# Shaping a nanobody against a Mycoplasma lipoprotein

The target is a Mycoplasma lipoprotein, or possibly one domain of it: MEFLRYGLVLASCAVGGGGGLYYSSRPTTMRTYMINNGKTPLRSGDPSWRYSSVIKNNKDKMTESGMAGILGGNSFDSPTDSQIENLRNYCTKYLRKHPRHVGAPVRSNLETFCTY

The starting binder is a 126-residue nanobody: EVQLVESGGGLVQPGGSLRLSCAASGRTSDLKAMAWFRQAPGQEREFVAGIYLSSGYILYADSVRGRFTNSRDNSKNTLYLQMNSLRAEDTAVYYCAASTDKYYDFRDDDFEEDYWGQGTLVTVSS

Structure prediction before any mutation:
């Protein structure tokens, strides 16, 4: 768990709103940042059904977010292998970026399309 | 390496039209996305319109949707921006940009991997 990587972590540390010790570490990636804020980012090695589920659950957001252009195709009801691979690569690219280099619109996309 | 050259800027009255061109040259076969950005005096550069080249998907900023049309001449590696119903707030330097990254998000404010043109000035004034 990346949010537990502070060097004093944490033989028995409780994690929650009062757990300030693990929040003293600054995240160096959007993945760690999002984990620290209670999200569950997709992993590059996650199975295709997990990516497919995220696509299907968010199909109504594809045009406004610009994800339709990145994933390709004209329907998201039955995600194709290509659409799944495109989302996997998008999430991998942006989850590795330092939070200072990821503005609010892209953070919104990560929270919508790169979490489960 | 890719070179981008914008043209078509100028002075136009409110309600008028202009057509901007962006000619791409060099290793254009590697391009995956092209876009128009603009920057008004004292403002940050903002996304205007973009195209993902493989899918042909076109995205517009809300402020220009319905007034601007993005299109591409496949045979000439040229991106066009038809600007109709121009307003004073459209006054800006318009930049063409291109990326070799298929997964580029046009709303990304990290421009390190993009190719940029020199810009072309559009002035909308009475």

The site is largely helical. The binder's CDR2 lies against target residues Thr63 to Ile70, while CDR3 reaches from target Asn86 to Asn109, including Tyr90, Lys93, Tyr94 and Lys97. Numbering is sequential along each chain and follows no antibody scheme.

All structures and binding effects here are computed; none has been measured. Each design adds one or more swaps to the incumbent, the best binder so far.

## 1. R107S

R107S is predicted to be tolerated, with no real gain or loss, so the starting binder remains the incumbent. In CDR3, Arg107 hydrogen-bonds to the backbone of target Glu64 and rests against Pro105. Serine only grazes target Pro105, Val106 and Asn109, which suggests that the arginine's contacts contribute little overall.

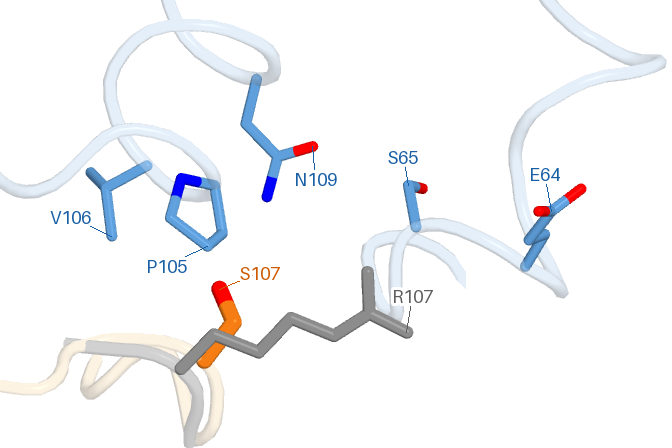
R107S beside target Glu64, Pro105 and Val106, with the old side chain gray, the new one orange and target residues blue. The close-ups each come from a single predicted structure, whose polar contacts are dashed; some don't hold up in repeat predictions, and the text doesn't count them.

## 2. Y57L/R107G/E112D

Y57L/R107G/E112D is predicted to be advantageous and becomes the incumbent. In CDR2, Leu57 gives up the tyrosine's hydrogen bond to the backbone of target Thr63, but keeps Ala68 and Gly69 and adds Gly66, which binder Tyr52 now also touches. Such small target residues leave a surface that a nonpolar side chain can plausibly cover well.

Gly107 sheds the arginine's contacts and merely brushes the target, while position 112 has no steady contact before or after. No single swap can be credited.

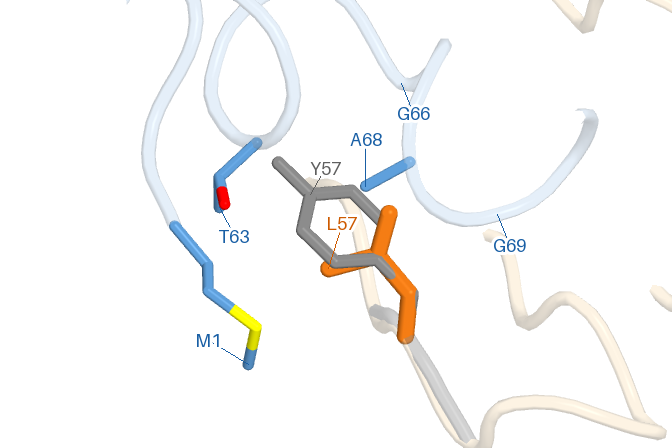
Y57L near target Thr63, Gly66, Ala68 and Gly69, with the old binder laid onto the new pose.

## 3. S55N/K102P/D109K

The combination S55N/K102P/D109K is predicted to be advantageous, and all three swaps carry forward. In CDR2, Ser55 hardly reaches the target, whereas Asn55 hydrogen-bonds to the backbone of Ala68. In CDR3, Pro102 forfeits the lysine's hydrogen bond to target Asn86, though it may stiffen the loop. Lys109 replaces a glancing aspartate, lying against target His101 and Val102 and pairing backbones with His101.

Elsewhere, binder Ser54 gains a hydrogen bond to the backbone of target Gly69, and binder Asp108 a salt bridge to Lys93. The benefit belongs to the group.

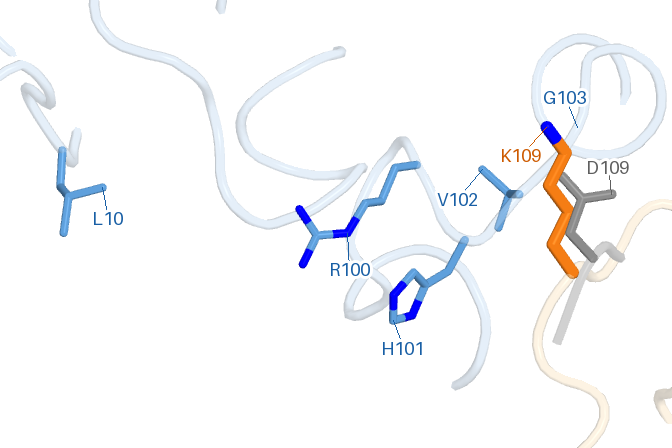
D109K beside target Arg100, His101, Val102 and Gly103.

## 4. D105Q

D105Q is predicted to be severely damaging and is dropped. Binder Asp105 hydrogen-bonds to target Tyr90 and Asn109, uses its backbone to bond to Tyr94, and nestles against both tyrosines and Val106. Glutamine keeps those hydrogen bonds, but its packing shifts from Tyr90 to Ile70.

Its neighbors lose more: binder Gly107 gives up the backbone hydrogen bond it makes to target Gly103 in the incumbent, and Asp108 loses its bonds to Lys93 and Tyr94. The longer, neutral side chain probably displaces the surrounding loop.

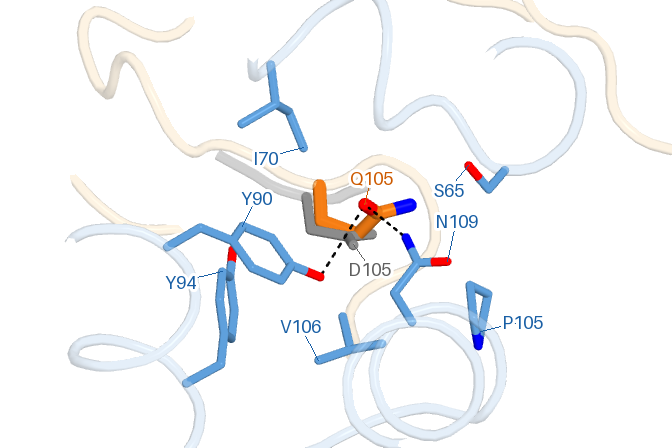
D105Q among target Ile70, Tyr90, Tyr94, Val106 and Asn109.

## 5. K109T

K109T is predicted to be tolerated but no improvement, so lysine stays. Threonine preserves the backbone pairing with target His101 and adds side-chain hydrogen bonds to the backbones of Arg100 and His101. These may offset the loss of packing on target Val102 and of binder Asp108's salt bridge to Lys93. A positive charge appears unnecessary here.

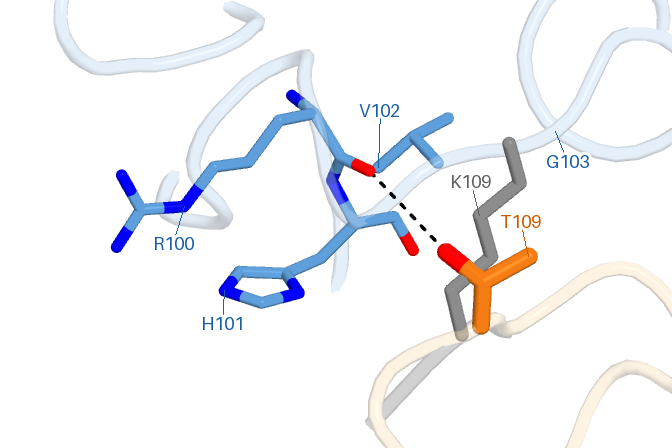
K109T next to target Arg100, His101 and Val102.

## 6. L57S/G107D/K109W

L57S/G107D/K109W is predicted to be highly damaging, and the incumbent stands. The variant has no reliable pose, so only the original contacts offer clues. Serine would cover less of target Gly66, Ala68 and Gly69 than Leu57 does. Aspartate adds charge where Gly107 meets the backbone of target Gly103, and tryptophan adds bulk beside His101. Any of these could be responsible.

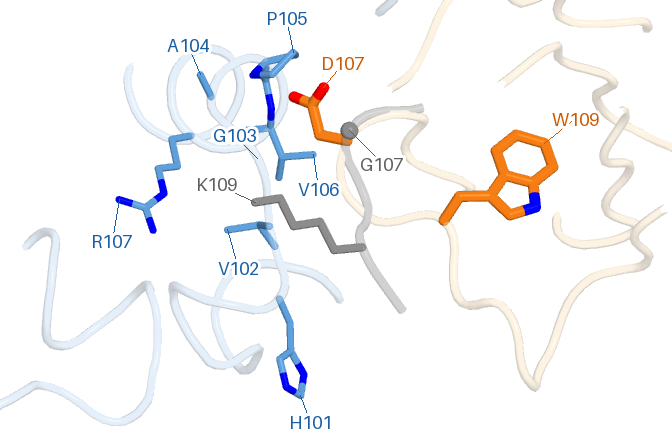
G107D and K109W near target His101 to Val106, with the variant laid onto the earlier design's pose.

## 7. Y103R/Y104W/D108E

Y103R/Y104W/D108E is predicted to be very damaging and is set aside. In the incumbent's CDR3, Tyr103 lies against target Asn86, Asn89 and Tyr90 and hydrogen-bonds to Asn89, while Tyr104 only skims the surface. Asp108 bridges target Lys93 and Lys97 and bonds to Tyr94.

The variant cannot be placed with confidence. Arginine near target lysines, a larger ring or a longer acid could each upset the fit.

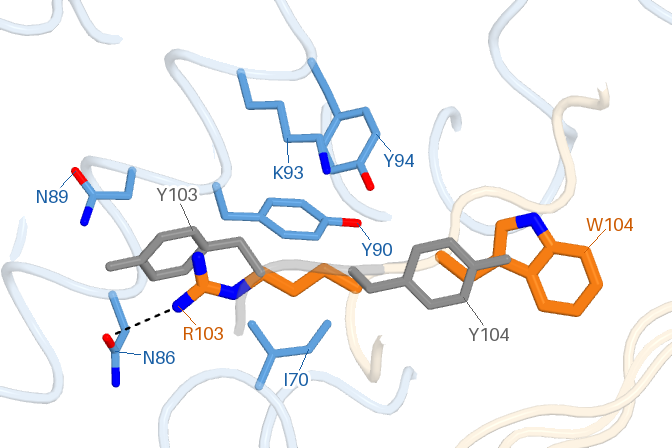
Y103R and Y104W near target Asn86, Asn89, Tyr90, Lys93 and Tyr94.

## 8. G107L

On its own, G107L is predicted to be severely damaging, so glycine stays. The backbone of Gly107 hydrogen-bonds to that of target Gly103, and with leucine no dependable pose emerges. Size alone is an incomplete explanation, since the starting binder accommodates arginine or serine here. The loop, as altered since then, may need glycine's flexibility or close approach.

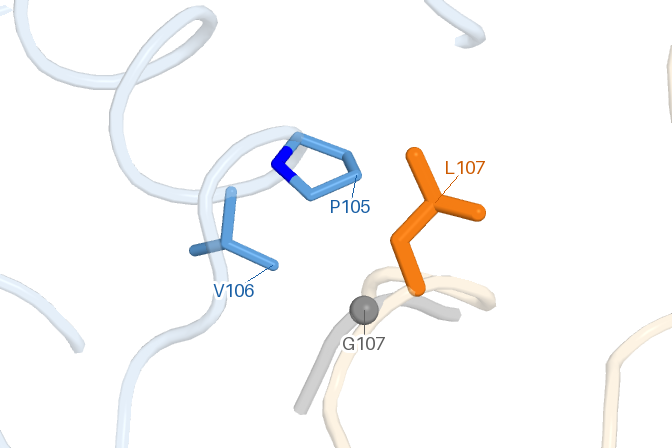
G107L beside target Pro105 and Val106.

## 9. K109V

K109V is predicted to be damaging and is not kept. Valine still lies against target His101 and Val102, but the backbone hydrogen bond to His101 disappears. Threonine has nearly the same shape, keeps that bond and is tolerated, which suggests that hydrogen bonding to this target loop matters more than nonpolar contact alone.

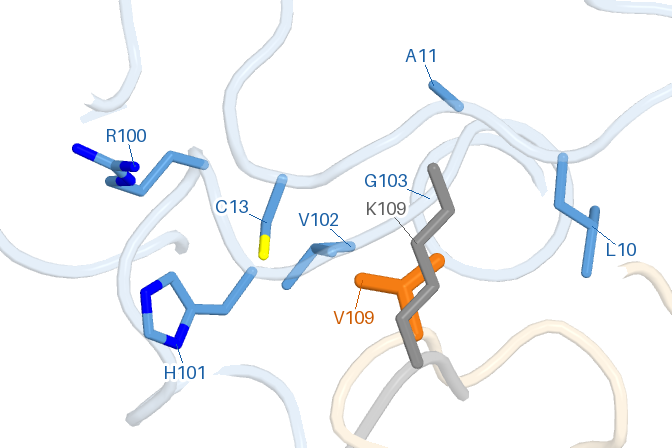
K109V near target His101, Val102 and Gly103, with the old binder laid onto the new pose.

## 10. L59F/D101Q/D105N

L59F/D101Q/D105N is predicted to be strongly damaging, leaving the incumbent in place. Phenylalanine enlarges CDR2's Leu59, which touches target Gly66. Glutamine removes the charge behind Asp101's salt bridge to target Lys93, and asparagine neutralizes Asp105 beside target Tyr90 and Asn109. With no trustworthy pose and three swaps at once, the cause stays open.

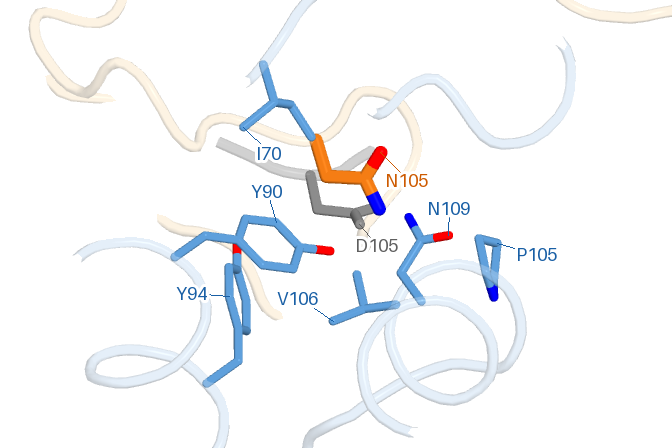
D105N among target Tyr90, Tyr94, Val106 and Asn109.

## 11. F111Y/E113D

The pair F111Y/E113D is predicted to be advantageous and joins the incumbent. One swap adds a hydroxyl and the other shortens an acid, but neither CDR3 position steadily touches the target before or after. Contacts do not explain the gain; an effect on loop shape is possible.

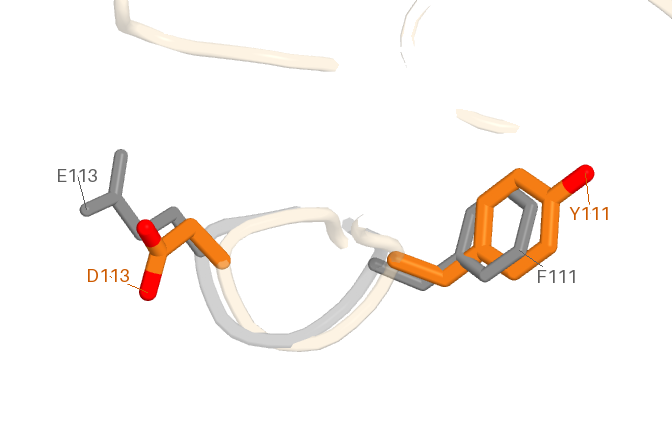
E113D and F111Y, with no target residue close enough to be drawn.

## 12. Y52R

Y52R is predicted to be severely damaging and is discarded. In CDR2, Tyr52 covers target Gly66, Gly69 and Ile70, whereas the arginine variant finds no convincing pose. A flat ring probably suits this glycine-rich, uncharged patch better than a flexible, charged chain.

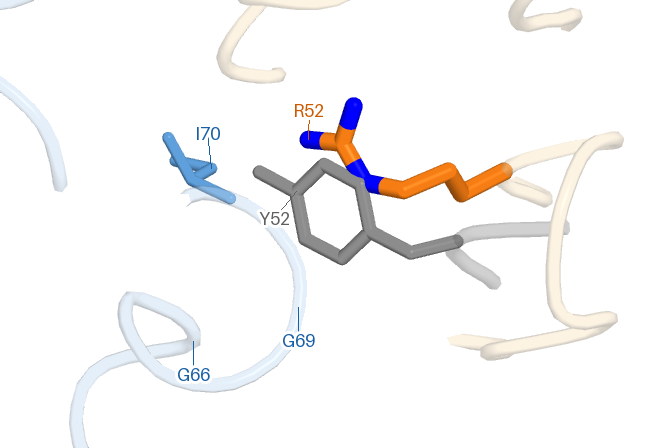
Y52R facing target Gly66, Gly69 and Ile70.

## 13. Y52S

Y52S is predicted to be highly damaging as well, so tyrosine remains. Serine offers a hydroxyl but no ring to span target Gly66, Gly69 and Ile70, and the pose is again uncertain. With both a long and a short replacement faring badly, the ring's broad surface is the likely requirement.

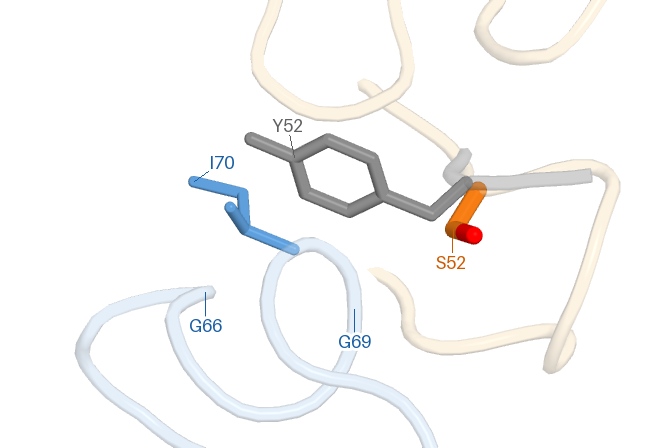
Y52S near target Gly66, Gly69 and Ile70, with the variant laid onto the earlier design's pose.

## 14. D114L

D114L is predicted to be advantageous and gives a new incumbent. Neither aspartate nor leucine makes steady target contact from this position late in CDR3, so the contacts offer no explanation. Trading a charge for a nonpolar side chain might help the loop settle against the nanobody itself.

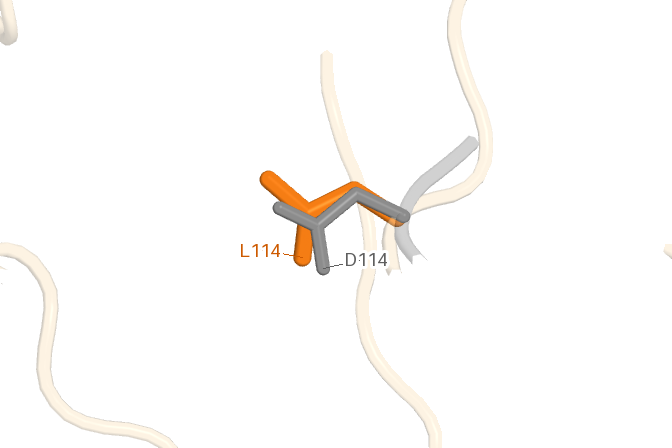
D114L, with no target residue near enough to be shown.

## 15. D101Q/Y104F/D108W

D101Q/Y104F/D108W is predicted to be very damaging and is not adopted. Gln101 loses the salt bridge to target Lys93, while Phe104 stays as peripheral as the tyrosine. Trp108 lies across target Tyr94, Lys97, His101 and Val102, but surrenders the aspartate's salt bridges and its hydrogen bond to Tyr94. Binder Asp110 also loses its bridge to Lys97.

New hydrogen bonds appear elsewhere, yet they do not seem to compensate for leaving the target's lysines unpaired. Individual swaps cannot be singled out.

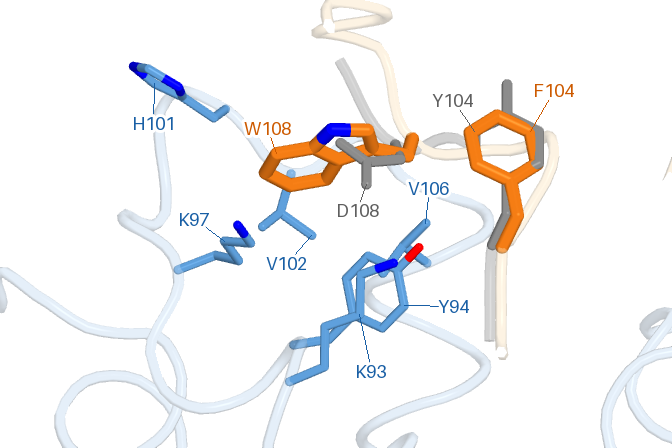
D108W and Y104F near target Lys93, Tyr94, Lys97, His101 and Val102.

## 16. Y52N/D101Y

Y52N/D101Y is predicted to be strongly damaging, and the incumbent holds. Asn52 hydrogen-bonds to the backbone of target Gly69 but no longer covers Gly66 or Ile70. Binder Ser54 and Asn55 lose their hydrogen bonds, and Leu57 slips off target Gly66. In CDR3, Tyr101 scarcely reaches target Lys93 and cannot form a salt bridge. The loosened CDR2 fits the other results at position 52, though either swap may contribute.

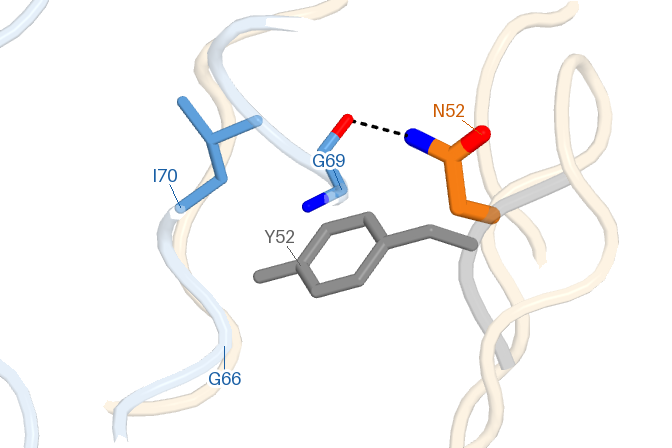
Y52N against target Gly66, Gly69 and Ile70.

## What this target wants from a binder

The best binder is design 14, which carries S55N/Y57L/K102P/R107G/D109K/F111Y/E112D/E113D/D114L. It is predicted to be far better than the start, with a confidently modelled interface.

Its sequence is: EVQLVESGGGLVQPGGSLRLSCAASGRTSDLKAMAWFRQAPGQEREFVAGIYLSNGLILYADSVRGRFTNSRDNSKNTLYLQMNSLRAEDTAVYYCAASTDPYYDFGDKDYDDLYWGQGTLVTVSS

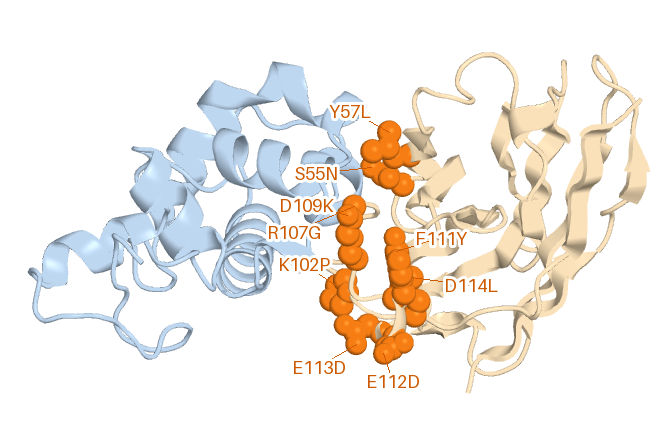
The final complex, with the target pale blue, the binder pale orange and side chains that differ from the start as orange spheres.

In CDR2, the predictions favor broad, uncharged cover for target Gly66 to Ile70. Binder Tyr52 has the clearest support, flanked by Leu57 and Leu59, with small polar residues at 54 and 55 bonding to the target's backbone.

In CDR3, they favor Tyr103 against target Asn89 and a short acid, Asp105, among target Tyr90, Tyr94 and Asn109. Binder aspartates at 101, 108 and 110 pair with target Lys93 and Lys97, although the evidence for 101, 103 and 108 comes from combined swaps, and 110 is never varied. Glycine suits binder position 107 in the final loop, and lysine or threonine at 109 keeps the backbone bond to target His101. Swaps at binder positions 111 to 114 can help without steady target contact.

The predictions argue against replacing the ring at binder position 52, putting glutamine at 105, leucine at 107 or valine at 109, and leaving the target's lysines without acidic partners.